Minibinder variants against a PqqD family protein

The target was a PqqD family protein from a Candidatus Competibacteraceae bacterium.

Target sequence: MNAVYKRQDRVVTREIAGEVLLVPIHGDVADMNYLFMLNPVSAHIWQRLDGATPVSAIVESVCETFEVDPTQAEQDTSAFLDDLLSSNLLTRVEP

Starting minibinder: SKRKLRALMEEFKAASRIDLKELGFDVPKVNLEFSAEARGDKMVVIPMPSGLFDFFVYALDNGSQKQKEDLVKALARVANAALEIFANGDDDDN

Structure prediction before any mutation:
């Protein structure tokens, strides 16, 4: 996976008491809003979604940091990226 | 099993009640009940009405360090309880 993604600017990241929260700020008032809490692996991935780092490098970083199987790291990263996209938290950077 | 799932649901219900006044915020005493949805084991989604969401944003920006930590730990308990239900729900799915 050589694609590049970037966190949406409207999403504020908070790290408090060892927890990582995503706080999407909406321009117009909505009836419902959503707070997201990430586990340590997901937070690691999220922080590297910077608009420049390809997914393959992120997967490699997950393997090195958490000592997990490369196949599992790729599946986990791919599934998490899909969740972020469907939650409108992420943008794919077009070449 | 139904007994294990029921116990997890009771644990979630207990964790999902957060009393902001007991956490030290200057607000009316209200027991807030939260829903939470696990998206795999990677993240937990906590929906909030906009008024409550705005308060949480304000509290995370302006609370004392202890108030912020206590609030986030309370939310983490809600999230962890939801993840436990998710993990055991796979055993009960068709």
């Amino acid at each position: 996976m050589n694609a590049v993604y970037k966190r949406q600017d409207r999403v504020v990241t908070r790290e408090i008491a060892g927890e990582v929260l995503l706080v999407p700020i909406h321009g117009d008032v909505a009836d419902m809003n959503y707070l997201f809490m990430l586990n340590p692996v997901s937070a690691h991935i999220w922080q590297r979604l910077d608009g420049a780092t390809p997914v393959s490098a992120i997967v490699e970083s997950v393997c090195e940091t958490f000592e997990v199987d490369p196949t599992q790291a790729e599946q986990d990263t791919s599934a998490f990226l899909d969740d972020l996209l469907s939650s409108n938290l992420l943008t794919r950077v077009e070449p | 099993s139904k007994r294990k799932l029921r116990a997890l649901m009771e644990e979630f219900k207990a964790a999902s009640r957060i009393d902001l006044k007991e956490l030290g915020f200057d607000v009316p005493k209200v027991n807030l009940e939260f829903s939470a949805e696990a998206r795999g084991d990677k993240m937990v989604v906590i929906p909030m009405p906009s008024g409550l969401f705005d308060f949480f944003v304000y509290a995370l920006d302006n609370g004392s360090q202890k108030q912020k930590e206590d609030l986030v730990k309370a939310l983490a308990r809600v999230a962890n309880a939801a993840l436990e239900i998710f993990a055991n729900g796979d055993d009960d799915d068709n």

All structures and outcomes here were computed rather than measured, with each effect inferred by comparing predicted interfaces.

The first variant was P49Q+A76E. Binder Pro49 had no steady contact, and Ala76, in the third helix, lay against target Glu19. Predicted affinity fell relative to the starting design. Gln49 reached target Met32, but Glu76 put a negative charge beside Glu19, and that repulsion may have outweighed the gain.

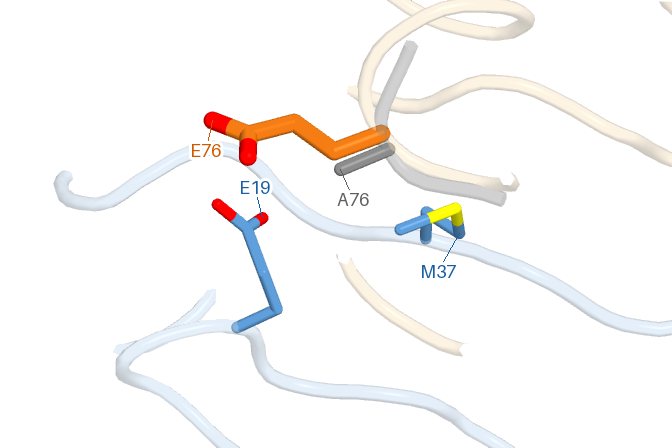
A76E with target Glu19 and Met37, showing the old side chain in gray, the new one in orange and target residues in blue. Throughout, dashed lines are the polar contacts of just the one model drawn; the description keeps to bonds found in a majority of the models.

V44I changed a residue in the binder strand whose backbone hydrogen-bonded to that of target Met37. The edit was predicted to impair binding. Ile44 kept the same bond, so the contacts did not explain the loss.

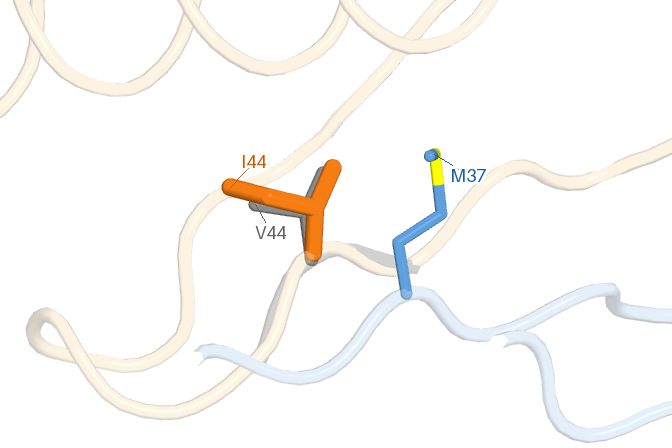
V44I beside target Met37.

In F53K+L75E, Phe53 of the binder's second helix had rested on target Val23, Pro24, Asn33 and Tyr34, and Leu75 of the third helix on target Met37. The variant scored far below the starting design and could not be placed reliably on the target. Putting charges at two largely nonpolar contacts was the likely cause.

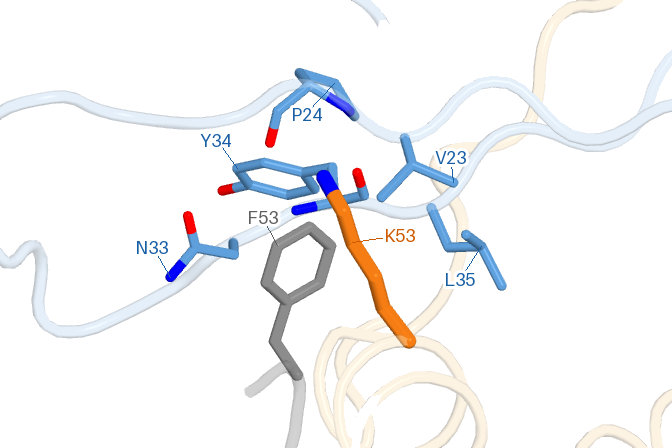
F53K, overlaid on the earlier design's pose, with target Val23, Pro24, Asn33 and Tyr34.

V44T+F53K replaced the same aromatic ring along with the strand valine that paired with target Met37. Predicted affinity dropped sharply. Thr44 preserved the pairing, and Lys53 touched target Val23 and Met32 and hydrogen-bonded to the backbone of Pro24 and Met32, while binder Leu75 lost target Met37. The new polar bonds probably could not make up for the ring, although Thr44 may have contributed.

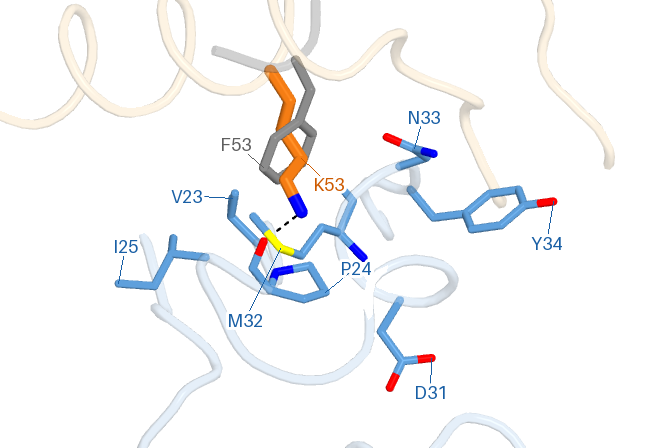
F53K with target Val23, Pro24, Met32 and Tyr34.

R39T+M43L altered loop residue Arg39, hydrogen-bonded to target Ser87, and strand residue Met43, nestled against target Phe36, Leu38 and Asp83. The pair was predicted to weaken binding greatly. Thr39 bonded to target Asp83 instead, and Leu43 touched Phe36 and Phe80 but missed Leu38 and Asp83. Leucine may have fitted this site less well than the longer, more flexible methionine.

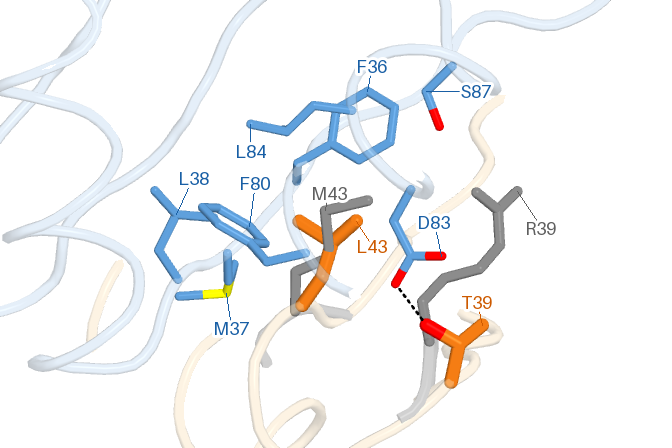
R39T+M43L with target Phe36, Leu38, Phe80, Asp83 and Ser87.

K42S removed a loop lysine that lay against target Asp76 and Phe80, formed a salt bridge with Asp76, and bonded through its backbone to target Asn39 and Ser42. Predicted affinity was essentially unchanged. The serine retained the backbone bonds and the Phe80 contact, suggesting that the salt bridge was worth little.

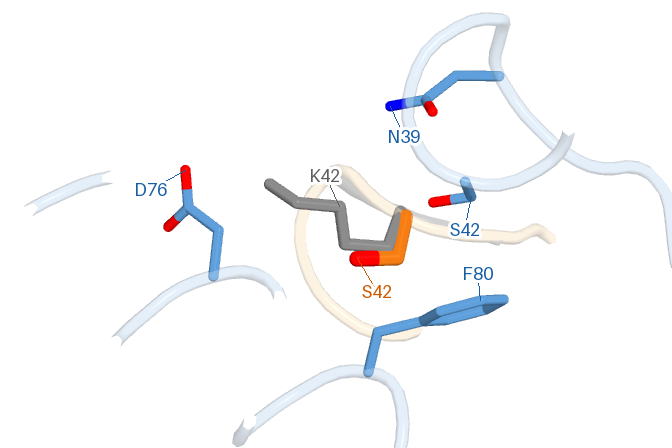
K42S with target Asn39, Ser42, Asp76 and Phe80.

M43I+P49I put isoleucine in place of the methionine contacting target Phe36, Leu38 and Asp83 and the proline with no steady partner. It scored well below the starting design, and no dependable complex emerged. Isoleucine branches next to the backbone and may have lacked the reach needed at position 43, but the edits were not separated.

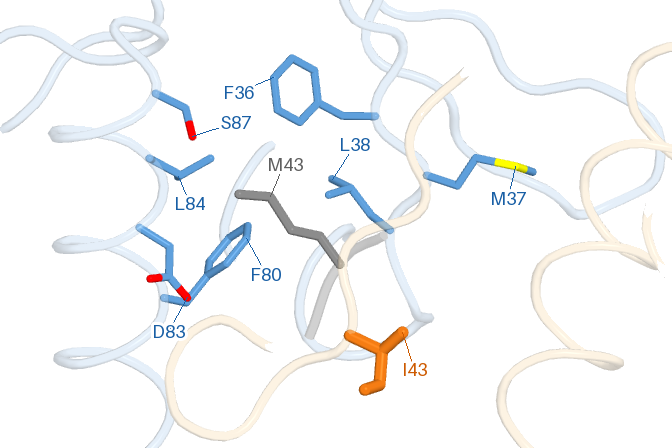
M43I, overlaid on the earlier design's pose, with target Phe36, Leu38 and Asp83.

M43Y changed that methionine alone. The variant scored level with the starting design. Tyr43 kept all the methionine's partners, added target Phe80 and hydrogen-bonded to Asp83, while binder Arg39 lost its bond to target Ser87. The site apparently accepted a long aromatic side chain, with gains and losses balancing.

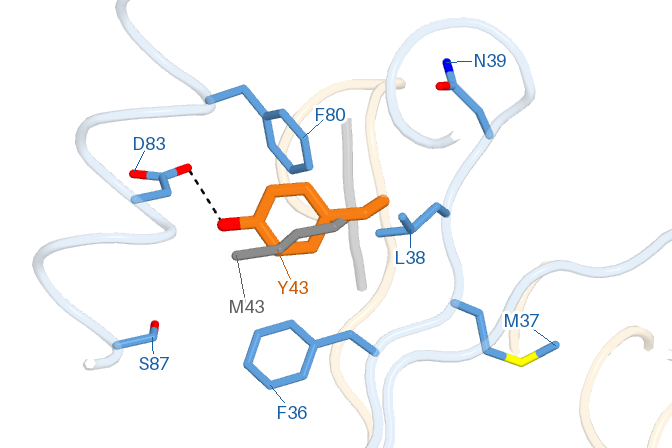
M43Y with target Phe36, Leu38, Phe80 and Asp83.

M43V+I46E paired another substitution of Met43 with one at strand residue Ile46, which bonded to the backbone of target Leu35 and leaned on Met37. Binding was predicted to be severely impaired, and the binder's placement became uncertain. Valine could have underfilled the methionine's site, and glutamate was probably a poor neighbor for nonpolar Met37.

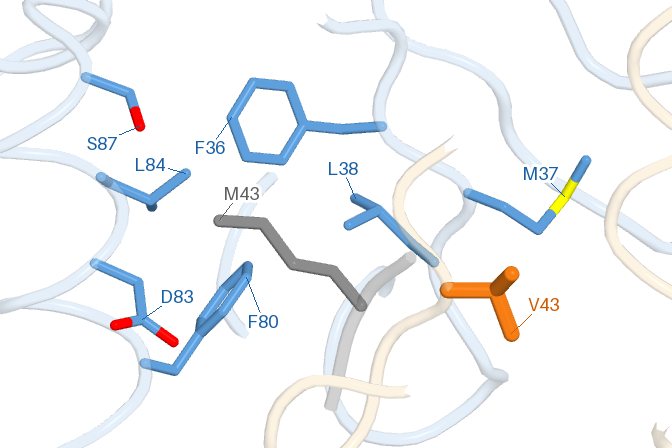
M43V with target Phe36, Leu38, Phe80 and Asp83.

V44I+V45K changed adjacent strand residues, Val44 paired with target Met37 and Val45 lying over target Tyr34 and Phe36. Predicted affinity fell steeply. Both positions kept their partners, though binder Arg39 lost target Ser87. Since V44I alone had cost less, the extra penalty likely came from holding a charged lysine against the aromatic rings.

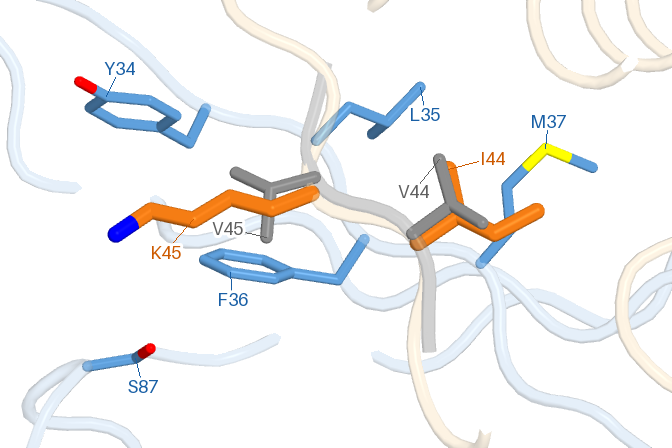
V44I+V45K with target Tyr34, Phe36 and Met37.

D19Y replaced an aspartate in the binder's first helix that had no steady target contact. The edit was predicted to improve binding, and this variant became the best design so far. Tyr19 made no steady contact either. Elsewhere, binder Ile46 gained target Leu35 and binder Phe56 gained target Leu21, while Phe53 lost target Pro24, Lys68 lost target Ile16, and Asp41 came near the like charge of target Asp76. Any benefit seemed indirect, and the contacts did not establish its cause.

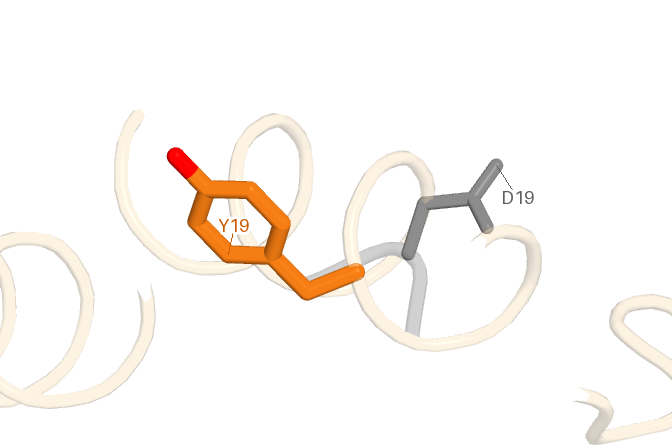
D19Y, with the old binder overlaid on the new pose and no target residue near enough to draw.

P47A+V57M was built on the D19Y design, where strand residue Pro47 touched target Tyr34 and second-helix Val57 only grazed target Val23. Predicted affinity held steady. Ala47 still met Tyr34 and Met57 settled against Val23, but binder Ile46 lost target Met37 and Val72 lost target Leu21, perhaps canceling any gain.

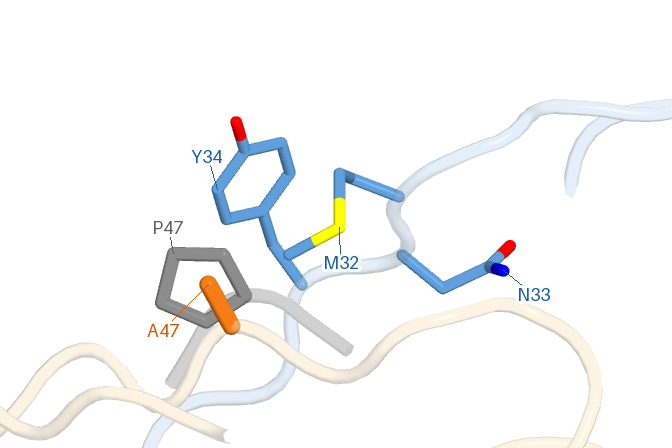
P47A with target Met32, Asn33 and Tyr34.

F56K+E69G edited Phe56, which covered target Leu21 and Leu35 from the second helix, and Glu69, which touched target Ala17 from the third. The variant scored far below the best design so far, with no trustworthy binding arrangement. Lysine was probably ill suited to the leucines, and glycine may also have destabilized its helix.

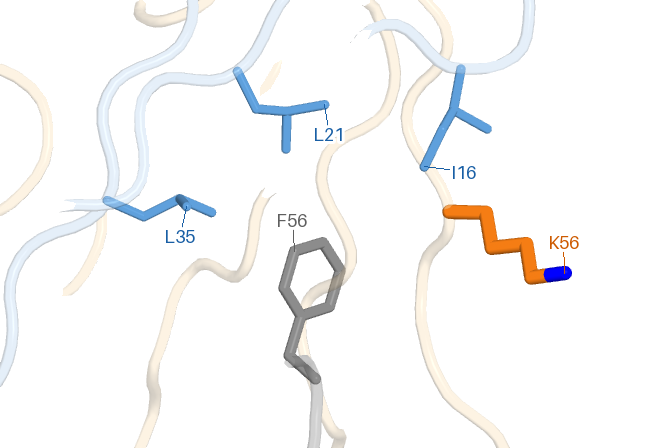
F56K, overlaid on the earlier design's pose, with target Ile16, Leu21 and Leu35.

In K42V+M48V, binder Lys42 had its backbone bonds and salt bridge and lay against target Asn39, Asp76 and Phe80, while Met48 paired with the backbone of target Asn33. The combination was predicted to weaken binding substantially. The backbone bonds survived, Val42 lost target Asp76 but touched Ser42, and Val48 reached target Leu35. Serine had already made the salt bridge look dispensable, so the contacts gave no clear explanation. Valine's branching may have strained either position.

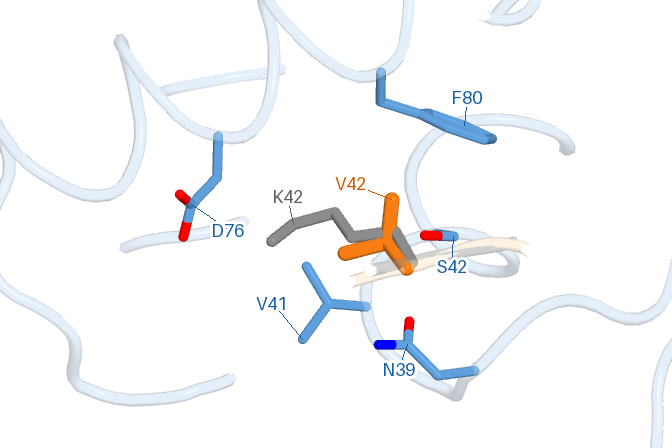
K42V with target Asn39, Ser42, Asp76 and Phe80.

K42Q+P49Y changed the same lysine and Pro49, which only brushed target Asp31 and Met32. It scored about even with the best design so far. Gln42 kept the backbone bonds and stayed against target Asp76 and Phe80 without a salt bridge, and Tyr49 lay on Met32. Neither the lost charge nor the added ring appeared to matter much.

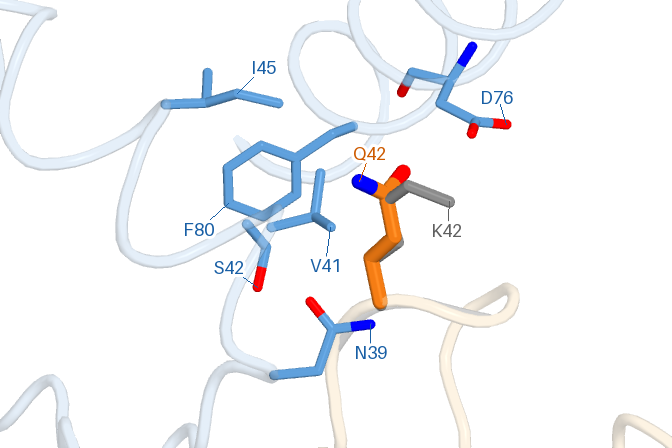
K42Q with target Asn39, Ser42, Asp76 and Phe80.

R39K+K42G changed two loop residues: Arg39, by then only skimming target Asp83, and Lys42, salt-bridged to target Asp76. Predicted affinity rose, making this the best design so far, with D19Y retained. Lys39 lay against target Asp83 and hydrogen-bonded to Ser86, and Gly42 kept just the backbone bonds to target Asn39 and Ser42. The lysine may have fitted the target helix better, or glycine may have relaxed the loop; neither edit was tested alone.

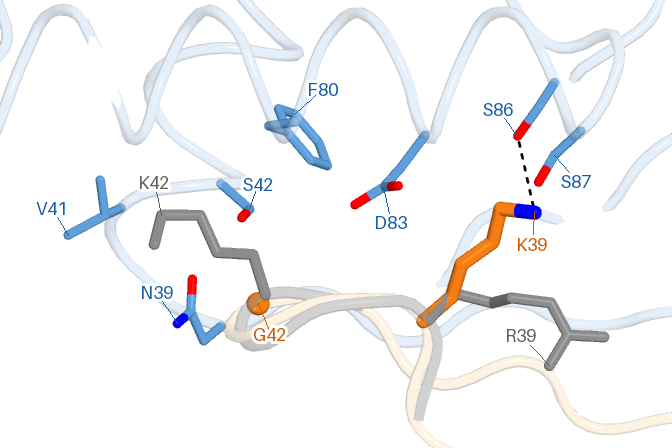
R39K+K42G with target Asn39, Ser42, Asp83 and Ser86.

L60Q+L75E was made on this updated design. Leu60, in the second helix, touched target Ile16 and bonded through its backbone to Arg14, and Leu75 rested on target Met37. Predicted affinity fell heavily, and the modeled complex was unreliable. Both edits put polar groups against nonpolar side chains, the likely problem.

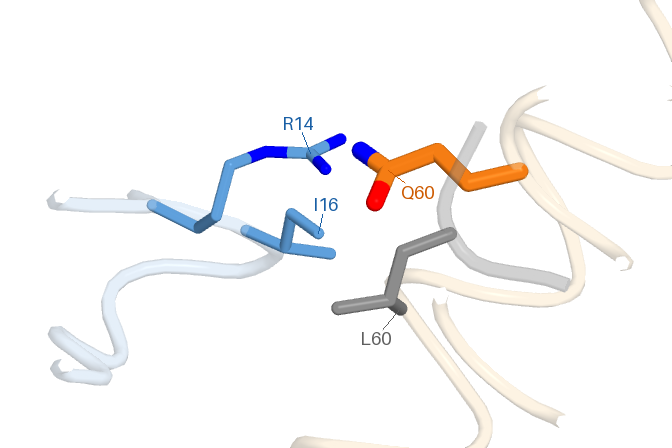
L60Q, overlaid on the earlier design's pose, with target Arg14 and Ile16.

D61S replaced a second-helix aspartate that formed a salt bridge with target Arg14. No real change in binding was predicted. Ser61 hardly reached the arginine, so this ion pair also seemed to contribute little, perhaps because water competed for the charges.

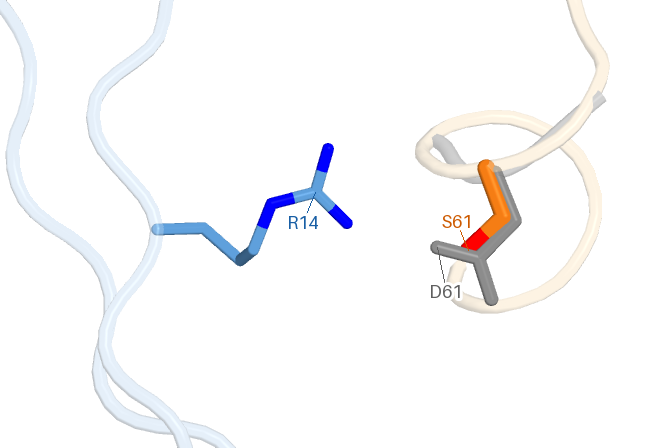
D61S beside target Arg14.

F53Y added a hydroxyl to the ring that now contacted target Val23 and Asn33. The variant scored on a par with the best design so far. Tyr53 hydrogen-bonded to the backbone of target Pro24 and touched Asn33 and Leu35 but left Val23, apparently an even trade.

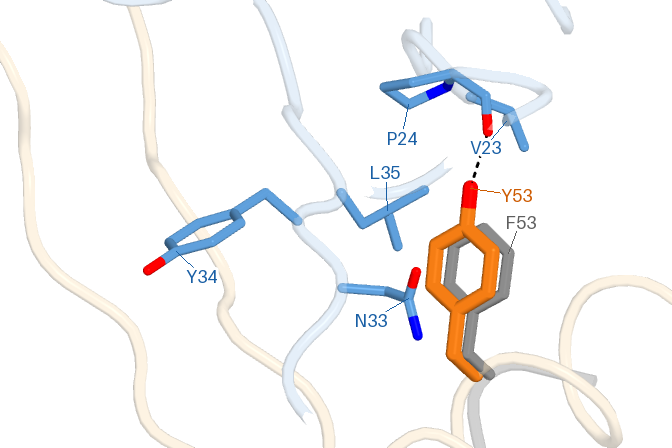
F53Y with target Val23, Pro24, Asn33 and Leu35.

The best design overall carried D19Y+R39K+K42G. It scored far above the starting design and had a confidently predicted interface.

Final sequence: SKRKLRALMEEFKAASRIYLKELGFDVPKVNLEFSAEAKGDGMVVIPMPSGLFDFFVYALDNGSQKQKEDLVKALARVANAALEIFANGDDDDN

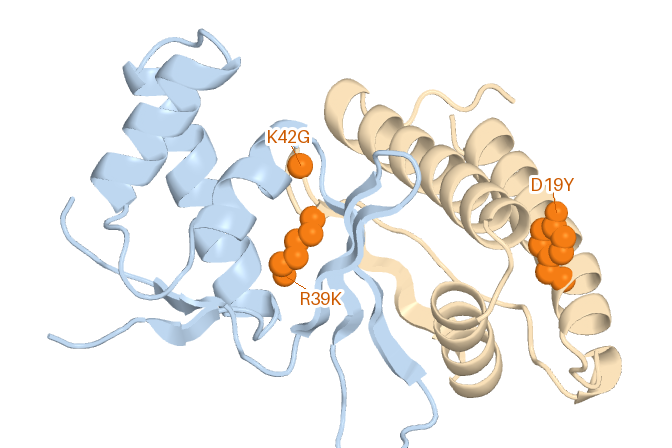
The final complex, with the target in pale blue, the binder in pale orange and side chains differing from the start as orange spheres.

The predictions favored a binder that paired its backbone, from position 42 to 50, with target Asn39, Met37, Leu35, Asn33 and Asp31, and covered the neighboring nonpolar surface. Binder position 43 did best with methionine or tyrosine, reaching target Phe36, Leu38, Phe80 and Asp83. Valine was preferred at 44 and, over target Tyr34 and Phe36, at 45. The helices supplied phenylalanine or tyrosine at 53 near target Asn33, Phe56 over target Leu21 and Leu35, and Leu60 against target Ile16, while binder Ile46 and Leu75 covered target Met37. Lys39 with Gly42 suited the loop, and Tyr19 helped without steady contact. The salt bridges to target Arg14 and Asp76 were each dispensable.

The predictions disfavored charged or polar replacements at the nonpolar contacts, shorter branched residues at 43, isoleucine at 44, an acid facing target Glu19, and valines at 42 and 48 together. Apart from V44I, these warnings came from paired edits, so the blame on any single residue remained an inference.